# Reading a nanobody interface on 5-carboxymethyl-2-hydroxymuconate isomerase

The starting design is a 112-residue nanobody (VHH), modelled against 5-carboxymethyl-2-hydroxymuconate isomerase from Alphaproteobacteria.

Target sequence: MPHVIVEYSANLEDTLDVSGLIDDVHRCAIDSKVADIAAIRTRAERRSNARVGDGNPANAFVHVTARLRIGRSEEIRTALAEALLAVIDKRMTRAFEKHPTAITVEIEEIDNITARKNTVRSAAGRAA

Starting nanobody: EVQLVESGGGLVQAGGSLRLSCVASGIIVSSHLMAWYRQPPGNERDWVATIIREYTAYADSVKGRFTVSRDNAKNTLYLQMNSLEPEDTATYYCWDMANEIWGQGTLVTVSS

Predicted complex (target, then binder):
């Protein structure tokens, strides 16, 4: 934990370097020091079935959810969300030329009661 | 021990400019997420700007007028404030996210 989840509409695939975006988003999460580097999982999902705004097929989106355990202040959540938004925006230059694009970031909190971790490696005592 | 010390606040007429400084010790500013917040008189603290690596972000109310930057050699964070408006009157705070440390604040008063 954290889980950093990038979703993007498929009509962006010709103008958005998704691999580069994942790298930049992951590096931002690491450098924010919001969590231990080993705990951060970043991934992207291409969404082929999407409707944005008025439904014009040129409309596009990029959305990042950063799922964290509860307990971070409003200041931490605000600053992280705005940093991630800036990361996305910087990758969107070509996309903005061709697509009306909605960019959003949400910080999602999960309570300490329902979050569980099970590491088979630690049960066996072996380091990876 | 981490410390952040803001300076550069003062009284300025509307339309004027100020540059705030935040000198850091105990951290390397360039390797941290740093932010500026402000607290208008009688109100809650509001986010102003964030900087991490080459990325910056700004509140809508200051976008295009304020610029956050840093000088790594001096371990100092800056906030350049242009086209100041009376609504910008507040105490401005430098903040380090990793340690959750605030500076003491510097007062900016913008007269009409």
């Amino acid at each position: 934990m954290p889980h950093v989840i990038v979703e993007y509409s498929a009509n962006l695939e010709d103008t958005l370097d998704v691999s580069g975006l994942i790298d930049d988003v992951h590096r931002c999460a690491i450098d924010s020091k919001v969590a231990d580097i080993a705990a951060i999982r970043t991934r992207a999902e291409r969404r082929s079935n999407a409707r944005v705004g008025d439904g014009n097929p040129a409309n596009a989106f990029v959305h990042v959810t950063a799922r964290l355990r509860i307990g971070r202040s409003e200041e931490i959540r605000t600053a992280l969300a705005e940093a991630l938004l800036a990361v996305i925006d910087k990758r969107m230059t070509r996309a903005f030329e061709k697509h009306p694009t909605a960019i959003t970031v949400e910080i999602e909190e999960i309570d300490n009661i329902t979050a569980r971790k099970n590491t088979v490696r630690s049960a066996a005592g072996r380091a990876a | 021990e981490v410390q952040l010390v803001e300076s550069g606040g003062g009284l300025v007429q509307a339309g004027g400019s100020l540059r705030l400084s935040c000198v850091a010790s105990g951290i390397i500013v360039s390797s941290h997420l740093m932010a500026w917040y402000r607290q208008p008189p009688g109100n809650e603290r509001d986010w102003v700007a964030t900087i991490i690596r080459e990325y910056t972000a700004y509140a809508d109310s200051v976008k295009g007028r304020f610029t956050v930057s840093r000088d790594n050699a001096k371990n100092t964070l800056y906030l350049q404030m242009n086209s100041l408006e009376p609504e910008d009157t507040a105490t401005y705070y430098c903040w380090d996210m990793a340690n959750e440390i605030w500076g003491q604040g510097t007062l900016v008063t913008v007269s009409s």

Residues are numbered sequentially along each chain, not by an antibody scheme. All structures and effects described here come from computation, not from experiment.

The nanobody lies across two helical stretches of the target. Its CDR2 loop meets the first, around target Arg27, Asp31 and Ser32, and reaches over to the second, which runs from Glu75 to Lys90. CDR3 and the framework residues Tyr37, Trp47 and Trp102 cover the early part of that second helix, while CDR1 and CDR3 both reach target Lys33 in a loop.

Each variant is compared with the template, meaning the best design so far.

## 1. Arg53→Phe

Binder Arg53, in CDR2, forms a salt bridge with target Asp31 and lies against Arg27, despite their shared charge. Arg53→Phe leaves the predicted hold on the target far looser than the template's.

The variant has no reliable docked structure. A neutral ring removes the like-charge pairing but also the salt bridge, which may matter more.

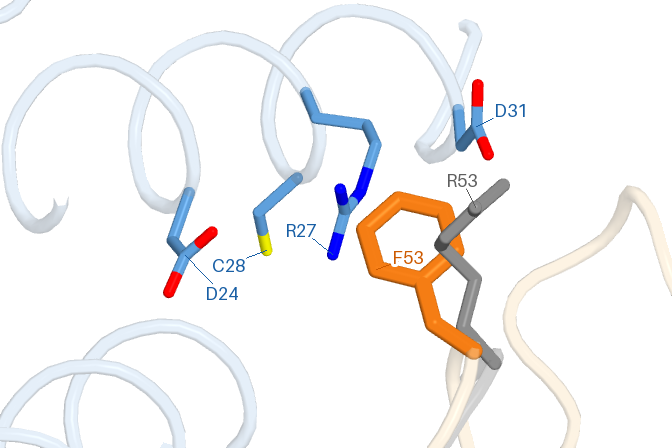
Arg53→Phe beside target Arg27 and Asp31, with the old side chain gray, the new one orange and target residues blue. Dashes in these pictures mark polar contacts in a single prediction; a bond that most other predictions lack is treated as absent in the text.

## 2. Tyr55→Lys

Binder Tyr55, also in CDR2, hydrogen-bonds to target Arg27 and rests on Ala86, Val87 and Lys90. The Tyr55→Lys variant's predicted binding falls far short of the template's.

Its placement is uncertain. Lysine probably covers the nonpolar patch poorly, and it brings positive charge near Arg27 and Lys90.

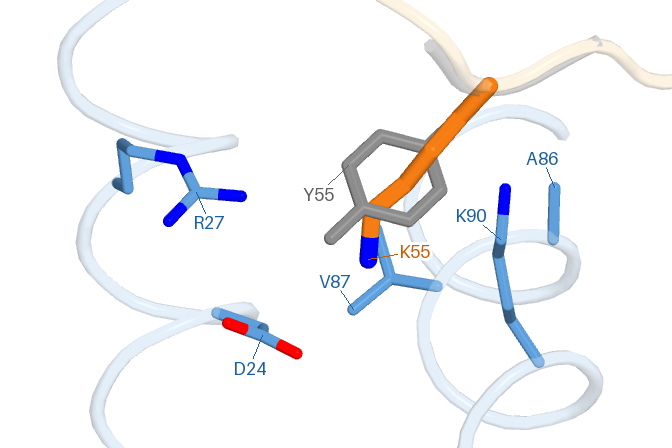
Tyr55→Lys laid onto the template's pose, near target Arg27, Ala86, Val87 and Lys90.

## 3. Tyr55→Phe

This substitution keeps the ring that lies on target Ala86, Val87 and Lys90 and removes only its hydroxyl. Against the template, Tyr55→Phe loses heavily on predicted affinity.

No dependable pose emerges. The ring alone appears insufficient, perhaps because the hydroxyl suits the polar surroundings of Arg27.

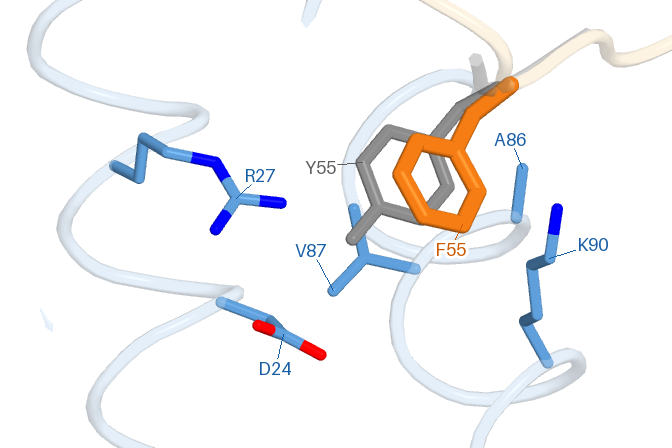
Tyr55→Phe on the template's pose, with target Arg27, Ala86, Val87 and Lys90.

## 4. Ile52→Trp

Binder Ile52, in CDR2, sits against target Asp31 and Ser32. Ile52→Trp leaves the modelled grip much weaker than the template's.

The complex cannot be modelled with confidence. The indole is plausibly too large for a spot so close to the helix.

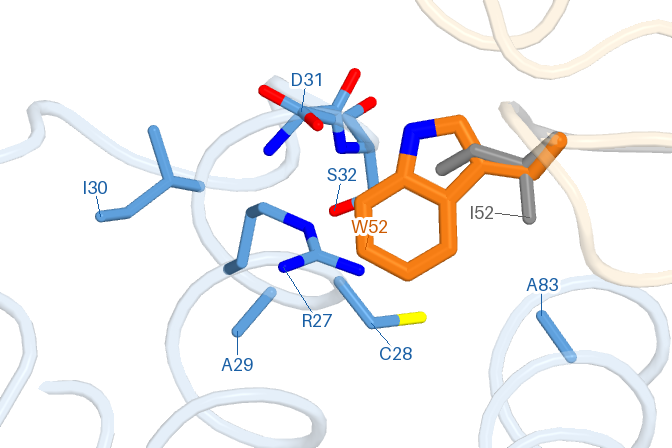
Ile52→Trp overlaid on the template's pose, beside target Arg27 through Ser32 and Ala83.

## 5. Ile52→Asp

Here a short acid replaces the isoleucine touching target Asp31 and Ser32. The Ile52→Asp variant is predicted to underperform the template by a wide margin.

It finds no convincing position on the target. A carboxylate is costly to bury and would likely repel Asp31.

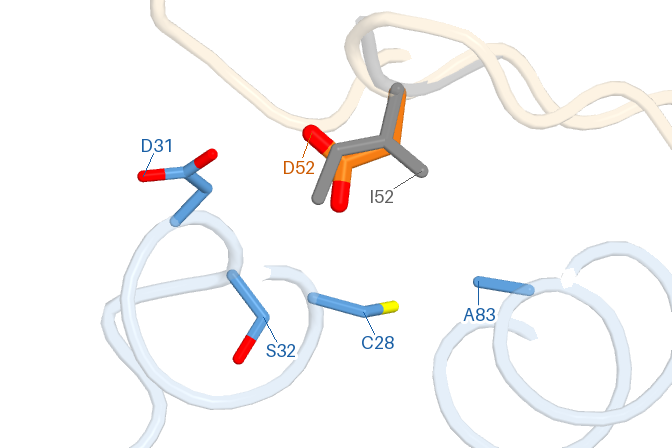
Ile52→Asp on the template's pose, near target Cys28, Asp31, Ser32 and Ala83.

## 6. Thr50→Glu

Binder Thr50, in CDR2, only grazes target Ala79. Against the template, Thr50→Glu loses badly on computed affinity.

The docking is unresolved. Alanine offers a charge no partner, and nearby target Glu82 probably makes an acid less welcome still.

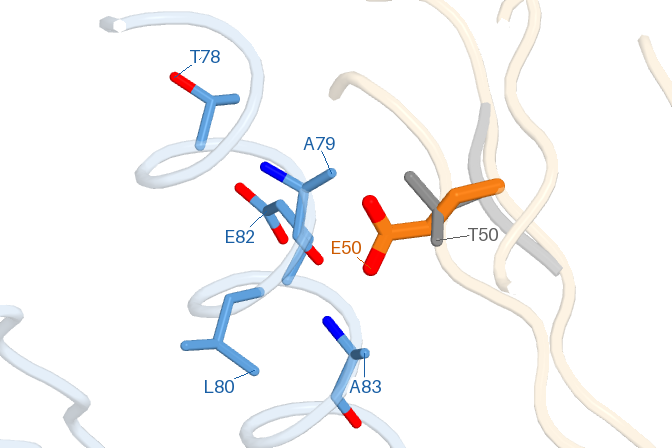
Thr50→Glu laid onto the template's pose, facing target Thr78, Ala79, Glu82 and Ala83.

## 7. Trp95→Tyr

Binder Trp95, in CDR3, spans target Glu75, Ile76 and Ala79. Trp95→Tyr leaves the expected hold far looser than the template's.

No trustworthy arrangement is found. Tyrosine is aromatic too, but its smaller ring may not cover this stretch of helix as the indole does.

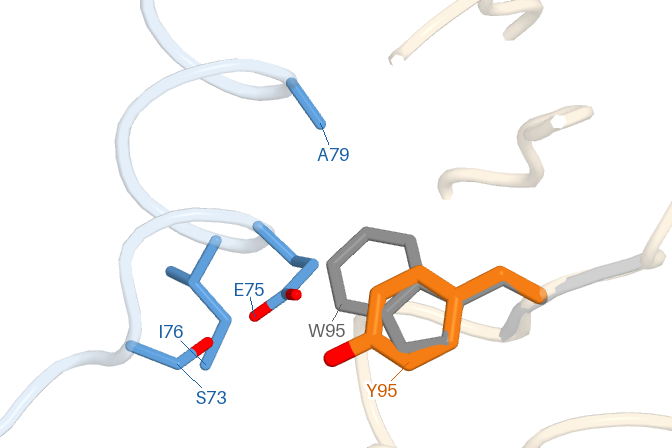
Trp95→Tyr on the template's pose, with target Ser73, Glu75, Ile76 and Ala79.

## 8. Tyr55→Arg

Arginine takes the place of the tyrosine linking target Arg27 with Ala86, Val87 and Lys90. In prediction, the Tyr55→Arg variant binds far less well than the template.

Its orientation remains in doubt. Arginine has a flat tip and can donate hydrogen bonds, but like lysine it probably fits badly between two basic residues.

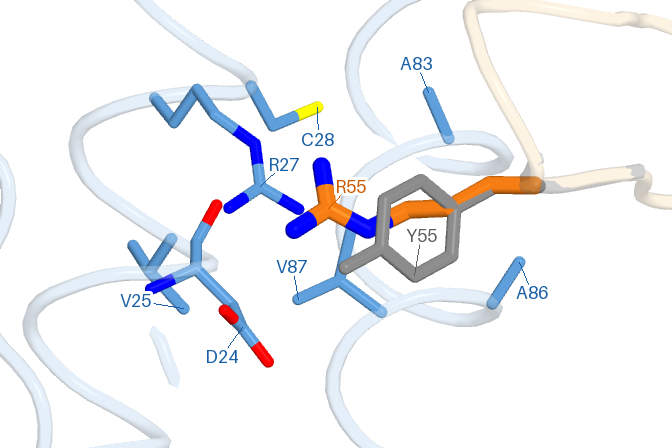
Tyr55→Arg overlaid on the template's pose, near target Asp24, Arg27, Ala86 and Val87.

## 9. Tyr55→Glu

An acid now replaces the ring that contacts target Arg27, Ala86, Val87 and Lys90. Against the template, Tyr55→Glu suffers a large loss in predicted affinity.

The model settles on no clear pose. Glutamate could in principle pair with either basic neighbour, so repulsion alone is unlikely to explain this position's sensitivity. Tyrosine's shape seems to matter too.

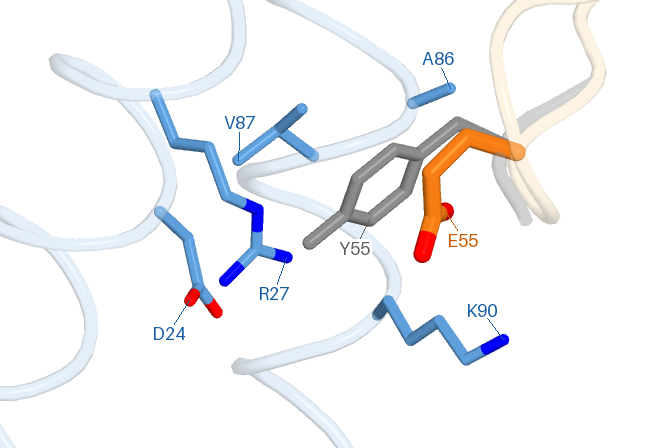
Tyr55→Glu on the template's pose, beside target Arg27, Val87 and Lys90.

## 10. Ile52→Glu

A longer acid replaces the isoleucine lying on target Asp31 and Ser32. Ile52→Glu leaves the computed hold much looser than the template's.

The binding geometry is again unreliable. Extra reach apparently does not relieve the problem of negative charge beside Asp31.

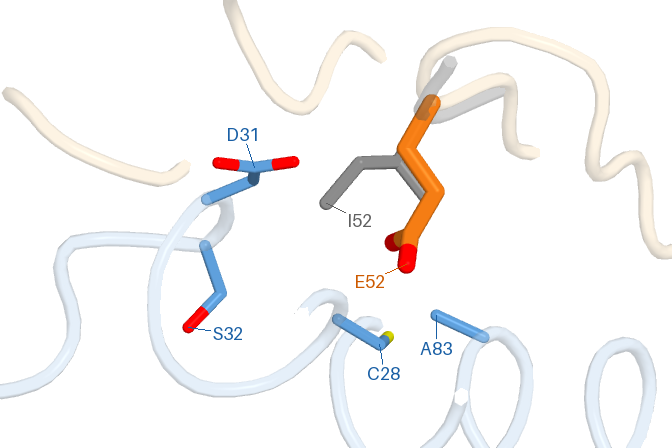
Ile52→Glu laid onto the template's pose, near target Cys28, Asp31, Ser32 and Ala83.

## 11. Tyr55→Asn

A small, neutral amide replaces the tyrosine that bonds to target Arg27 and covers Ala86, Val87 and Lys90. The Tyr55→Asn variant's modelled binding trails the template's by a long way.

It cannot be placed with assurance. Phenylalanine offers a ring without polarity and asparagine polarity without a ring, which suggests that the site wants both.

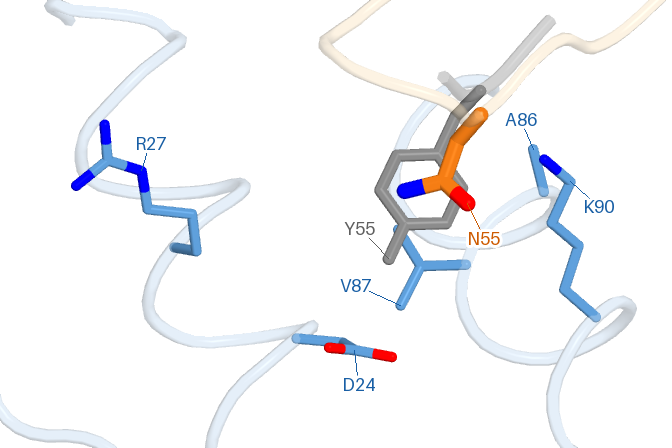
Tyr55→Asn with target Asp24, Arg27, Ala86, Val87 and Lys90.

## 12. Ile52→Leu

This substitution keeps the size and nonpolar character of the residue against target Asp31 and Ser32 but moves its branch point. Against the template, Ile52→Leu loses on predicted affinity, though less severely than the other substitutions here.

Leu52 touches target Cys28 and Asp31 but no longer Ser32. Binder Ser31 also loses its backbone hydrogen bond to target Lys33, and binder Arg53 no longer nestles against Asp31. Isoleucine's exact shape may help seat the neighbouring residues.

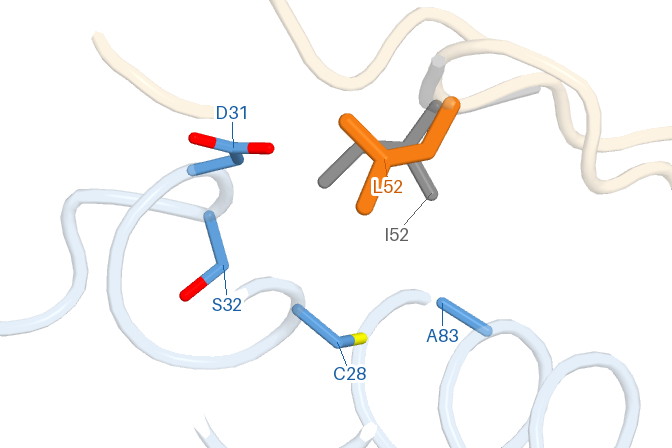
Ile52→Leu among target Cys28, Asp31, Ser32 and Ala83.

## 13. Ser31→Lys

Binder Ser31, in CDR1, makes a backbone hydrogen bond to target Lys33. Ser31→Lys leaves the predicted hold tighter than the template's, and this variant becomes the template.

Lys31 keeps the same bond and adds no contact of its own, so its contacts do not explain the gain.

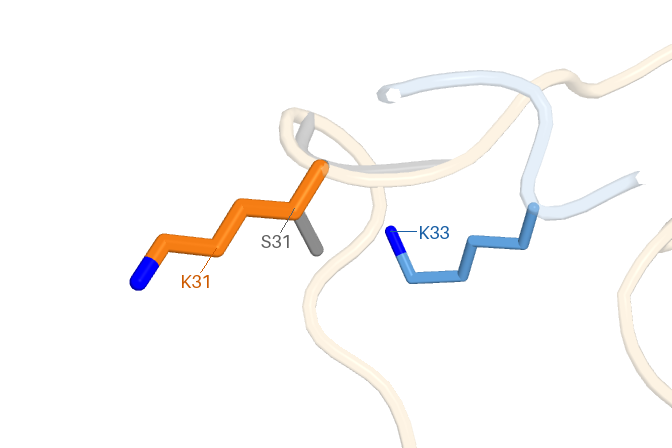
Ser31→Lys next to target Lys33.

## 14. Arg53→Tyr

With Lys31 in place, tyrosine replaces the arginine that lies against target Arg27 and pairs with Asp31. The Ser31→Lys + Arg53→Tyr variant is expected to underperform the template greatly.

No credible pose results. As with phenylalanine, the lost salt bridge is a likely cause, and a hydroxyl seems unable to stand in for the charge.

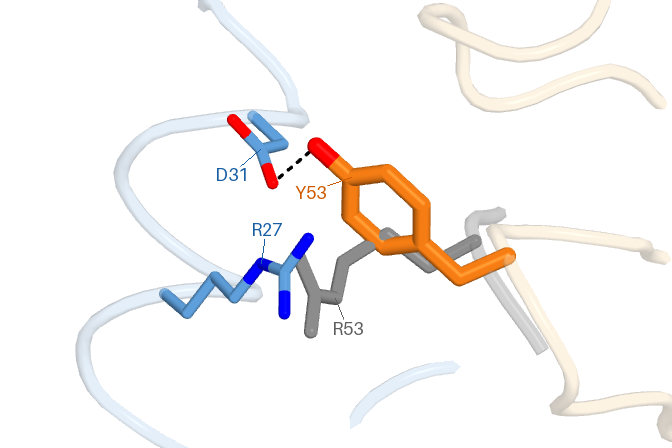
Arg53→Tyr beside target Arg27 and Asp31.

## 15. Thr50→Ile

Binder Thr50 makes only glancing contact with target Ala79. Against the template, Thr50→Ile wins on predicted affinity, and it is carried forward alongside Lys31.

Ile50 presses against both Ala79 and Glu82. It keeps threonine's branching while adding nonpolar bulk, which probably fills spare room against the helix. The gain comes even though binder Tyr37 loses its hydrogen bond to the Glu75 backbone and binder Leu33 loses a contact with target Ser32.

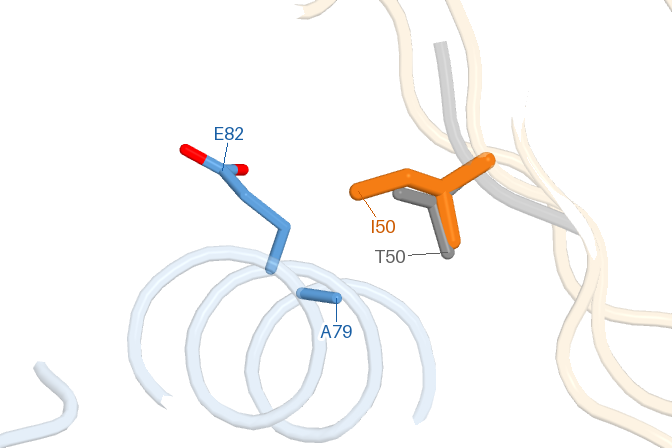
Thr50→Ile against target Ala79 and Glu82.

## 16. Ile50→Trp

A much larger side chain replaces the isoleucine now resting on target Ala79 and Glu82. Ile50→Trp leaves the modelled hold far looser than the template's.

The variant has no well-defined placement. A space that accepts isoleucine is probably too small for an indole.

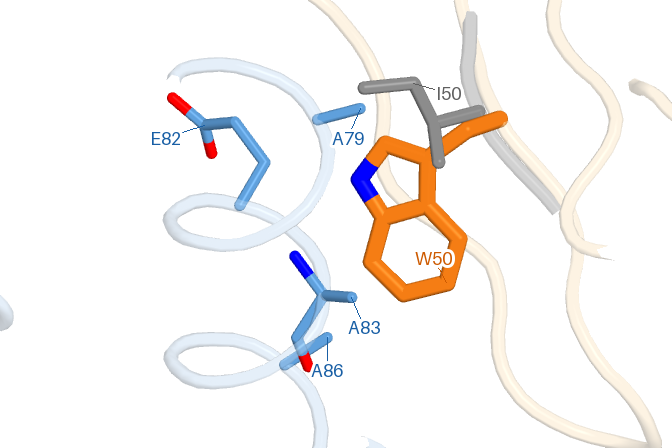
Ile50→Trp with target Ala79, Glu82, Ala83 and Ala86.

## The resulting design

The best design overall is Ser31→Lys + Thr50→Ile. It is predicted to bind far better than the starting nanobody, with a confidently modelled interface.

Final sequence: EVQLVESGGGLVQAGGSLRLSCVASGIIVSKHLMAWYRQPPGNERDWVAIIIREYTAYADSVKGRFTVSRDNAKNTLYLQMNSLEPEDTATYYCWDMANEIWGQGTLVTVSS

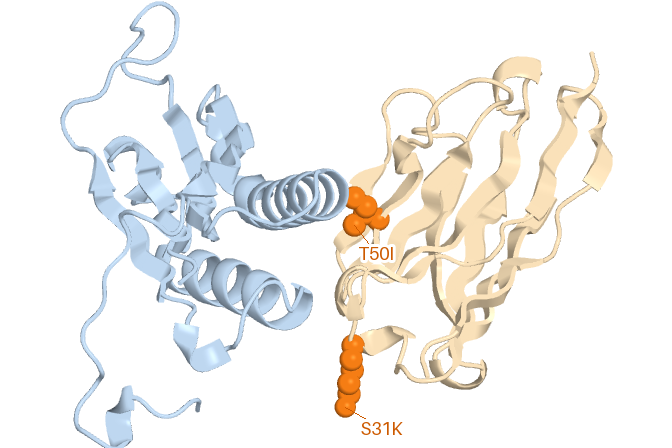
The whole final complex, with the target pale blue, the binder pale orange and the side chains that differ from the start as orange spheres.

## What this target wants

Along the target's second helix, the predictions favor closely fitted, uncharged side chains: Trp95 over Glu75, Ile76 and Ala79, Ile50 over Ala79 and Glu82, and Tyr55 over Ala86, Val87 and Lys90. Tyrosine is preferred at binder position 55 over every alternative tried. Its hydrogen bond to Arg27 is absent from the final model, however, so that bond may not be the whole reason.

At the first helix, they favor Ile52 against target Asp31 and Ser32, and Arg53 to pair with Asp31. Lysine is preferred to serine at binder position 31, for reasons that remain unclear. Binder Leu33, Tyr37, Trp47, Ala57, Met97, Ala98, Glu100 and Trp102 complete the interface, but their preferences are untested.

The predictions argue against acids or tryptophan at binder positions 50 and 52, and against aromatic rings in place of Arg53. Even conservative substitutions, namely Ile52→Leu, Tyr55→Phe and Trp95→Tyr, are disfavored. The one gain with a visible explanation comes from modestly enlarging a residue that had hardly reached the target.